The target is a DUF4258 domain-containing protein.

Target sequence: MAVLKKIHEFGKRNRIEFTHHARLRMYKRGISAEDIRECLLKGRIVESHPNDRPYPSYLLFLEDKYLYTVCAVAETKIYIITAYYP

Starting nanobody binder, numbered sequentially along the chain: QVQLVESGGGSVQAGGSLRLSCAASGQISDIEGMGWFRQAPGKEREGVAALLTLLGSTYYADSVKGRFTVSLDNAKNTVYLQMNSLKPEDTALYYCAAAERPFPRGLGPVPGAYWGQGTQVTVSA

Predicted structure:
């Protein structure tokens, strides 16, 4: 399964975990959990780091909102590491 | 505030190696990007290498790919730039930078970034 398809499926099933760091940065930057989910569902992968540990990581971009999301893709969920506007 | 202190610059002959260090202190828990920029006399400052502190993902300027390696020691809050196969064109003042968001893939500047004082690297033919 292509990794973007996997990210899409985790977004659809709301298999999303926000780290404490991510929640703090989202709050400060005015980014909601729904903004993140939309980025997972509709965003494009703009960077791939498949050798990152403990999980491969990706930078997604949602053009509609100019939103970047950094995520780590585990076996059963996605961890949101940080998110920001350009 | 964040303070950055570079070290490790110097003079080497072409083909040589140097390792730069940048020790970070202060409010470092908010830093999401760290990296290295350089400025040669009469030229604009350019990005060299950067990393995402939370995941260790690395980015490089095309001119240094395969020769330079950026890395982070979380225990020491120190970022390194290992520079191998140095060329005279690498001669520049090298700056450590830290930002409260990741540096962009093009290694452009980030508003509000913290900068070190710079360390000189000189590569002779």
């Amino acid at each position: 399964m292509a990794v973007l398809k996997k990210i899409h499926e985790f977004g659809k099933r709301n298999r999303i975990e926000f780290t404490h760091h991510a929640r703090l940065r989202m709050y400060k930057r005015g980014i909601s959990a729904e903004d993140i989910r939309e980025c997972l569902l509709k965003g494009r992968i703009v960077e791939s780091h498949p050798n990152d540990r403990p999980y491969p990581s990706y930078l997604l971009f949602l053009e509609d909102k100019y939103l970047y999301t950094v995520c780590a893709v585990a076996e059963t969920k996605i961890y949101i590491i940080t998110a920001y506007y350009p | 505030q964040v303070q950055l202190v570079e070290s490790g610059g110097g003079s080497v002959q072409a083909g040589g190696s140097l390792r730069l260090s940048c020790a970070a202190s202060g409010q470092i828990s908010d830093i999401e990007g760290m990296g290295w920029f350089r400025q040669a006399p009469g030229k604009e400052r350019e990005g060299v290498a950067a990393l995402l502190t939370l995941l260790g993902s690395t980015y490089y300027a095309d001119s240094v790919k395969g020769r330079f390696t950026v890395s982070l020691d979380n225990a020491k809050n120190t970022v390194y730039l290992q520079m191998n196969s140095l060329k005279p064109e690498d001669t520049a003042l090298y700056y450590c930078a830290a930002a409260e968001r990741p540096f962009p893939r093009g290694l452009g500047p980030v508003p509000g970034a913290y900068w070190g004082q710079g360390t000189q690297v000189t590569v002779s033919a």

All structures and binding changes described here are computational predictions, not experimental observations.

## Mutant 1: E32Q

What happens when CDR1 loses a negative charge through E32Q?

Prediction: The edit is expected to hurt. Binder E32 forms salt bridges with target R25 and R29, and both hydrogen-bonds to and packs against H21 and T82. With glutamine, no reliable binding arrangement emerges. The shape is similar, so the missing charge is the likely cause.

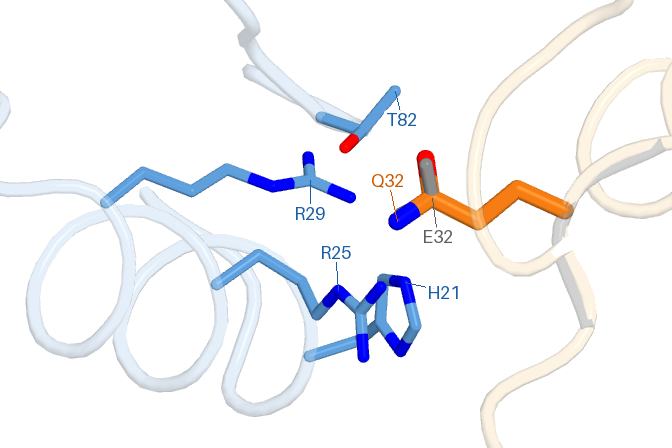
E32Q overlaid on the earlier pose near H21, R25, R29 and T82, with the old side chain gray, the new one orange and target residues blue. These views use one predicted model apiece and draw its polar contacts as dashes; the text follows the consensus of the predictions, so the two can differ.

## Mutant 2: P102W

How does P102W, in CDR3, fare?

Prediction: It is predicted to destabilize the complex. Binder P102 rests against target Y84, whereas the mutant cannot be placed with confidence. Tryptophan may be too bulky, or the loop may need proline's rigidity.

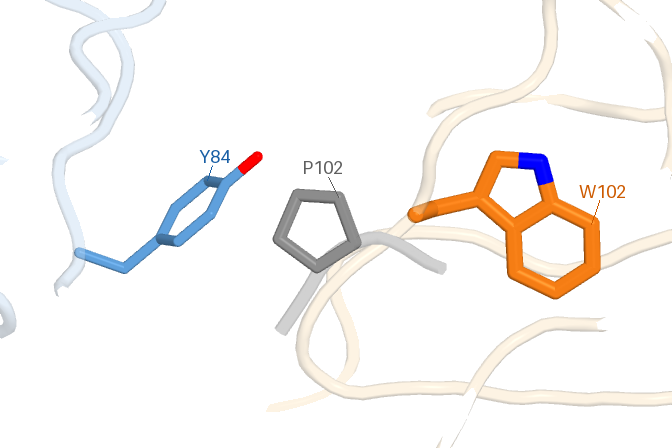
P102W beside target Y84.

## Mutant 3: L54V

Does shortening a CDR2 side chain with L54V matter?

Prediction: Binding is expected to stay about the same. Valine packs against target H21 and I81 as leucine does, suggesting that either nonpolar group suffices, although binder Y59 loses its hydrogen bond to target E47. The starting design remains the incumbent, the best design so far.

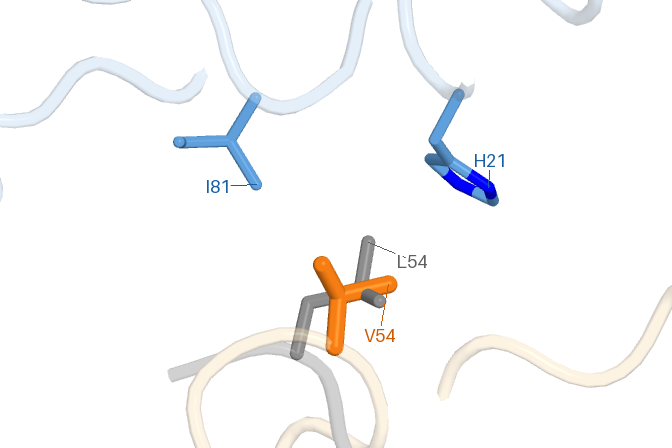
L54V with target H21 and I81.

## Mutant 4: P104R

What does P104R do in CDR3?

Prediction: This edit is predicted to stabilize the complex. The proline has no lasting target contact, while arginine forms a salt bridge with target E47 and packs against L59. Its long, positively charged side chain seems to suit this mixed acidic and nonpolar patch, even though binder Y59 loses its hydrogen bond to E47. P104R joins the incumbent.

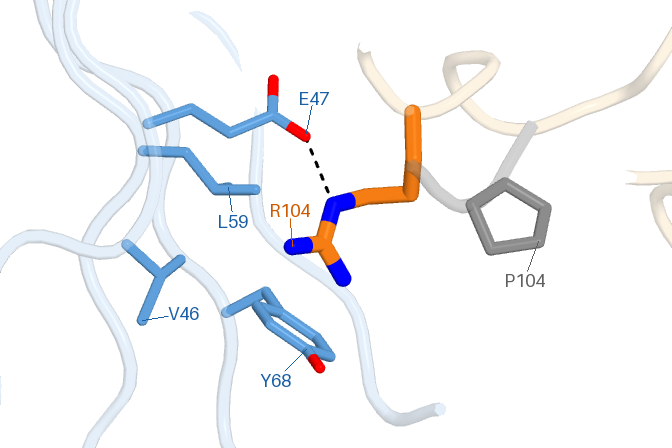
P104R with target V46, E47, L59 and Y68.

## Mutant 5: E32D

What if CDR1 takes a shorter acid, E32D?

Prediction: The edit is expected to hurt. Aspartate keeps the salt bridges to target R25 and R29 and the hydrogen bonds to H21 and T82, but no longer packs against H21. New backbone hydrogen bonds from binder S29 and D30 to target R25 do not compensate. Glutamate's length appears to matter alongside its charge.

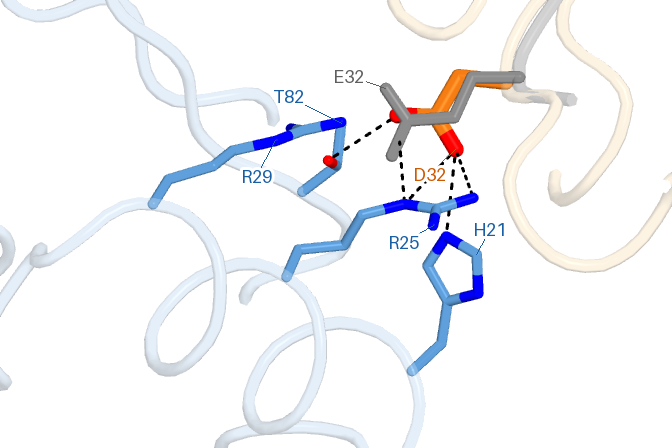
E32D with target H21, R25, R29 and T82.

## Mutant 6: S29N and P102M

How do S29N in CDR1 and P102M in CDR3 fare together?

Prediction: The pair is predicted to destabilize the complex greatly. In the incumbent, binder S29 only grazes target H21, and P102 lies against Y84. The mutant has no dependable pose. Losing proline's ring could explain this, but the two effects cannot be separated.

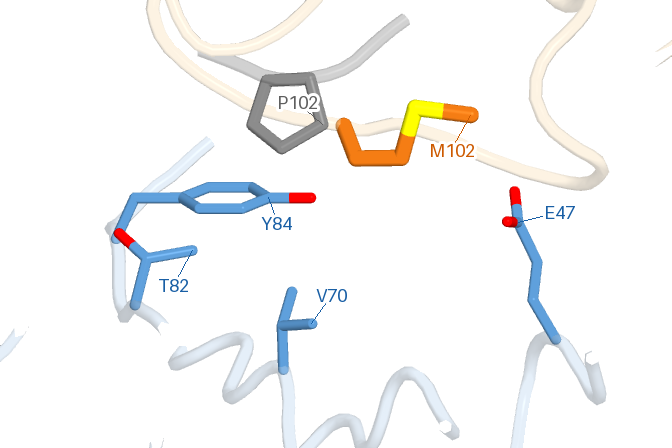
P102M with target E47, V70, T82 and Y84.

## Mutant 7: I28T and L55T

What comes of two threonines, I28T in CDR1 and L55T in CDR2?

Prediction: Together they are expected to help. Binder position 28 makes no persistent target contact before or after, and T55 packs against target I81 as leucine did. Binder Y59 recovers its hydrogen bond and packing with target E47. The benefit may be indirect, and neither edit can be credited alone. Both are carried forward.

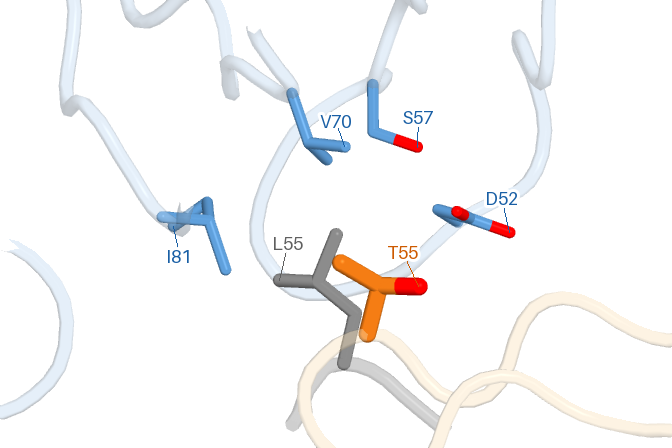
L55T with target D52, S57, V70 and I81.

## Mutant 8: D30R and S57Q

What follows from D30R in CDR1 with S57Q in CDR2?

Prediction: The combination is expected to hurt badly. Binder D30 forms salt bridges with target R25 and K28, while binder S57 packs against target H49 and hydrogen-bonds to D52. The mutant's placement is uncertain. Arginine could be repelled by the basic helix, glutamine could crowd serine's site, or both.

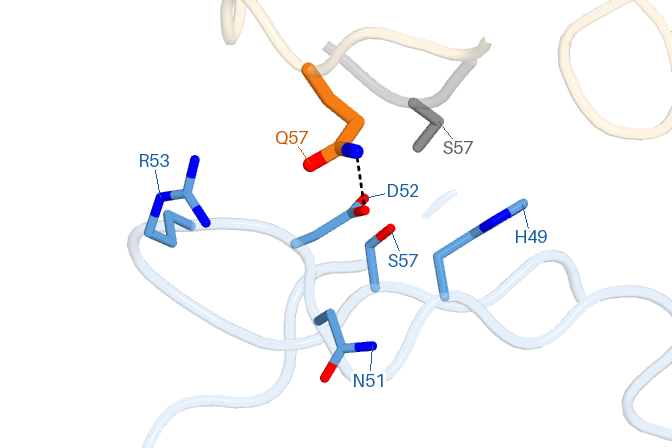
Binder S57Q with target H49, N51, D52, R53 and S57.

## Mutant 9: S57E and R104W

How does the binder respond to S57E in CDR2 and R104W in CDR3?

Prediction: A large destabilization is predicted, with no trustworthy pose. Glutamate replaces a serine that hydrogen-bonds to target D52, possibly setting acid against acid. Binder R104 packs against target E47 and L59, forms a salt bridge with E47 and hydrogen-bonds to Y68. Tryptophan cannot supply that charge. Either edit could be responsible.

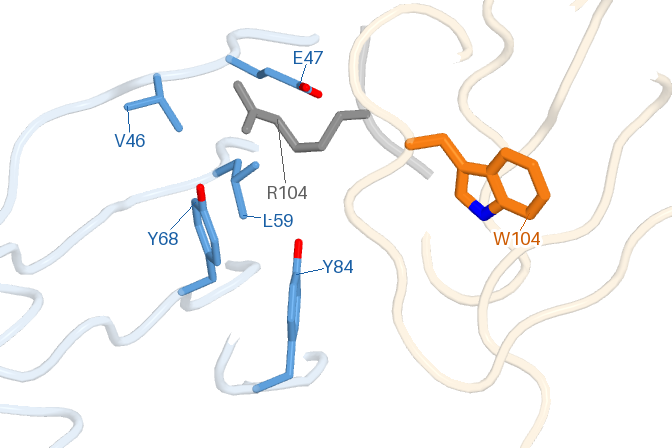
R104W overlaid on the earlier pose near target E47, L59, Y68 and Y84.

## Mutant 10: R105P

What is the effect of R105P in CDR3?

Prediction: It is predicted to destabilize the complex. The backbone of binder R105 hydrogen-bonds to target E47, but proline keeps no regular contact. Neighboring R104 also loses its packing on target L59 and its hydrogen bond to Y68. Proline lacks a backbone NH and restricts the chain, which may unsettle both positions.

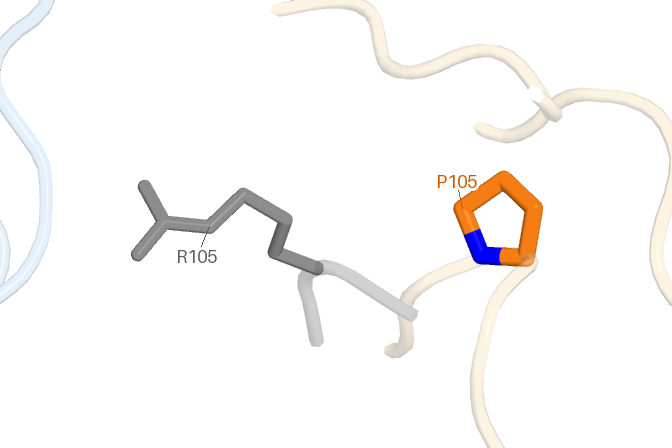
R105P, with the old binder overlaid on the new pose and no target residue near enough to draw.

## Mutant 11: L52N and R105E

What happens with L52N in CDR2 and R105E in CDR3?

Prediction: The pair is expected to help greatly. Binder L52 has no sustained target contact, and asparagine only brushes target V70. E105 keeps the backbone hydrogen bond to target E47 and adds packing against it, while binder L54 gains packing on target T82. These modest changes do not fully explain the gain, especially with two acids now adjacent. Both edits enter the incumbent, their separate contributions unknown.

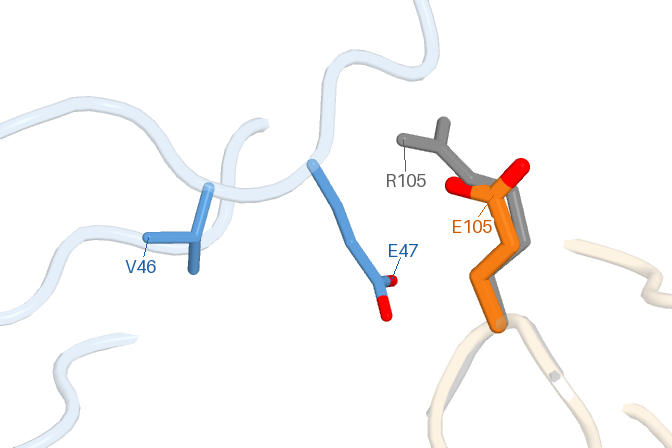
R105E with target V46 and E47.

## Mutant 12: S57R

How does S57R, in CDR2, fare on its own?

Prediction: It is predicted to destabilize the complex severely. Serine packs against target H49 and hydrogen-bonds to target D52 and S57. Arginine keeps the packing and trades those bonds for a hydrogen bond to H49 and a salt bridge with D52. However, binder T55 loses its packing on target S57, and binder Y59 loses its packing on E47 and hydrogen bond to H49. The long side chain probably displaces its neighbors.

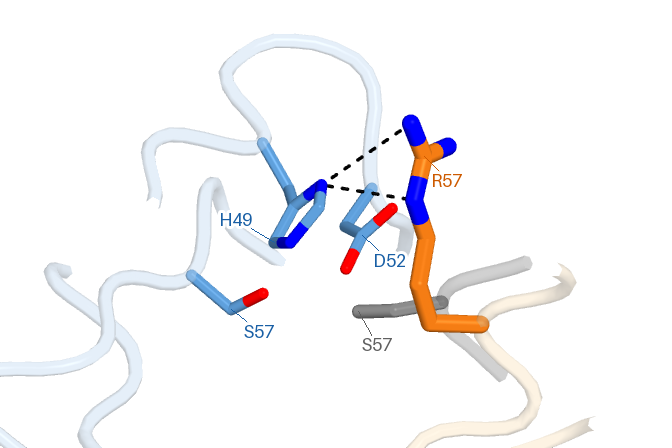
Binder S57R with target H49, D52 and S57.

## Mutant 13: R104L and P111N

What do two CDR3 edits, R104L and P111N, do?

Prediction: They are expected to hurt substantially. Leucine gives up arginine's salt bridge to target E47 and hydrogen bond to Y68, making only glancing contact with E47, L59, Y68 and Y84. Binder T55 also loses its packing on target I81, and binder S57 its hydrogen bond to target S57. Losing arginine is a plausible cause, but P111N could alter the loop, although neither residue at 111 steadily contacts the target.

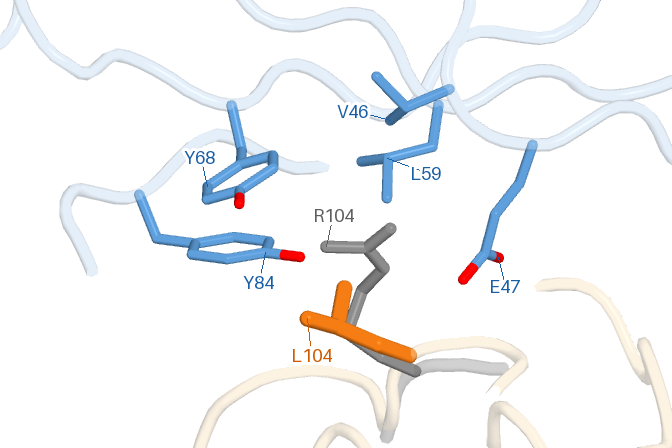
R104L with target E47, L59, Y68 and Y84.

## Mutant 14: R101G and P102I

What if adjacent CDR3 residues change through R101G and P102I?

Prediction: The complex is predicted to be strongly destabilized. Binder R101 and P102 both pack against target Y84, and R101 hydrogen-bonds to the backbone of Y85 and P86. Glycine removes a like charge near target R29, yet the mutant has no convincing pose. Lost contacts and a more flexible loop may both contribute.

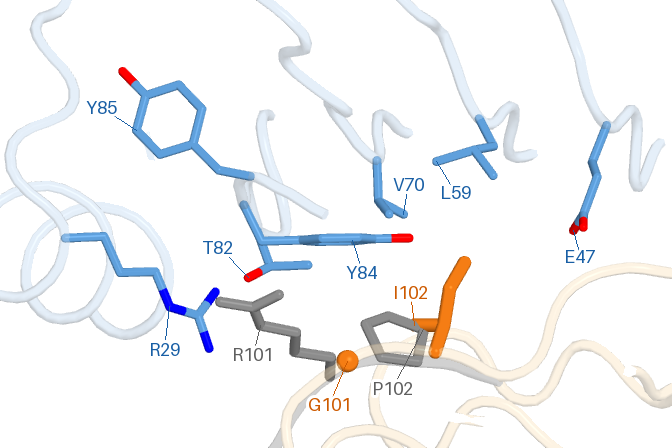
R101G and P102I with target R29, T82, Y84 and Y85.

## Mutant 15: G56A and P102F

How does G56A in CDR2 fare with P102F in CDR3?

Prediction: This pair is expected to hurt considerably. Binder G56 lies at the fringe of target D52, and P102 sits against Y84. The mutant cannot be reliably positioned. An aromatic ring may be a poor substitute for compact proline, though alanine could also strain a turn that needs glycine.

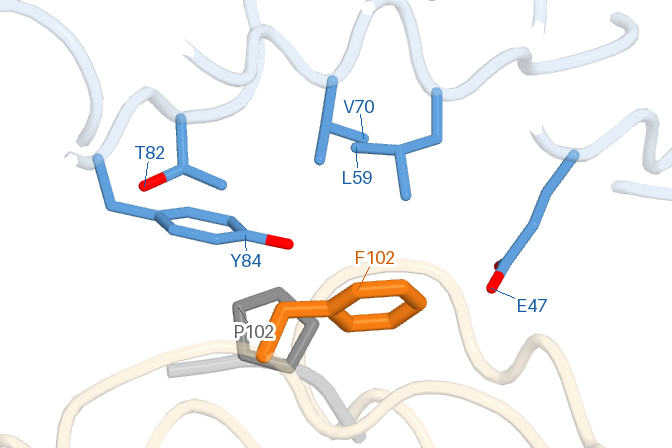
P102F with target E47, L59, V70, T82 and Y84.

## Mutant 16: E32I and R101G

What results from E32I in CDR1 plus R101G in CDR3?

Prediction: The edits are predicted to destabilize the complex sharply, leaving its arrangement unresolved. Isoleucine cannot make glutamate's salt bridges to target R25 and R29 or its hydrogen bonds to H21 and T82. Glycine removes the side chain that reaches target Y84, Y85 and P86. Both losses probably count, in unknown proportions.

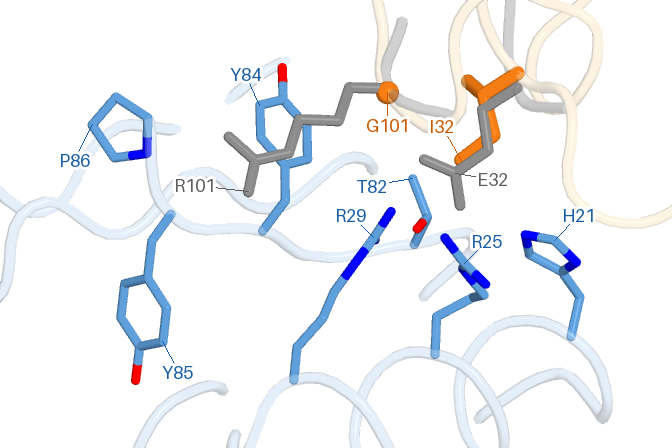
E32I and R101G overlaid on the earlier pose near target H21, R25, R29, T82 and Y84.

## Mutant 17: D30N and Y59W

What do D30N in CDR1 and Y59W in CDR2 do together?

Prediction: They are expected to hurt. Asparagine replaces aspartate's salt bridge and packing on target R25 with a hydrogen bond. Binder Y59 packs against and hydrogen-bonds to target E47 and H49, whereas tryptophan holds no lasting contact. The missing charge, the missing hydroxyl or the larger ring could each contribute.

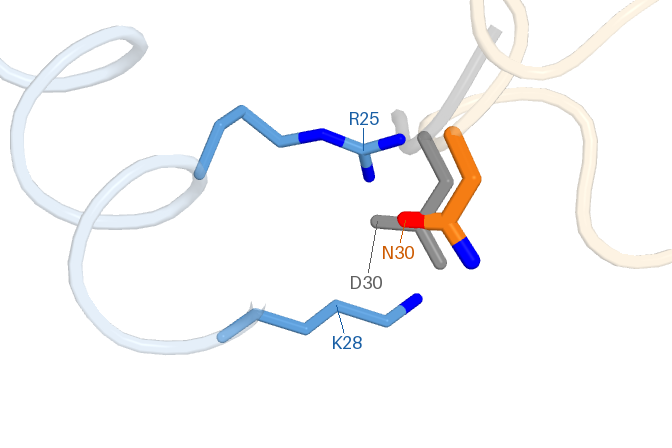
D30N with target R25 and K28.

## What the predictions favor

The best design is mutant 11, carrying I28T, L52N, L55T, P104R and R105E. Its modelled interface is confident, and it is predicted to bind far better than the starting nanobody.

Final sequence: QVQLVESGGGSVQAGGSLRLSCAASGQTSDIEGMGWFRQAPGKEREGVAALNTLTGSTYYADSVKGRFTVSLDNAKNTVYLQMNSLKPEDTALYYCAAAERPFREGLGPVPGAYWGQGTQVTVSA

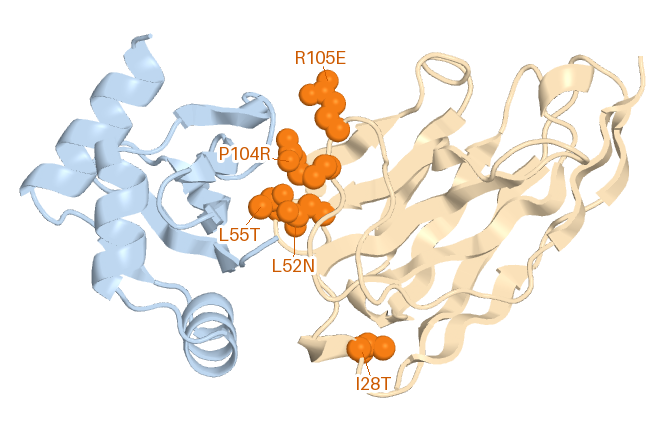
The final complex, with the target pale blue, the binder pale orange and side chains that differ from the start as orange spheres.

Against the target's basic helix, the predictions favor binder acids: glutamate at 32, reaching R25 and R29, and probably aspartate at 30. Along the target's strands, they favor arginine at binder 104 for E47, L59 and Y68, small serine at 57 beside H49 and D52, and probably tyrosine at 59 for E47 and H49. Binder P102 suits target Y84, as R101 seems to, though R101 is never changed alone. Leucine or valine at binder 54 covers target H21 and I81. The threonines at 28 and 55, and N52 with E105, are supported only as pairs.

The predictions argue against neutralizing or shortening binder E32, lengthening the side chain at 57, replacing P102 with a larger residue, or putting proline at 105. Even a new salt bridge is not favored when it comes with the loss of neighboring contacts.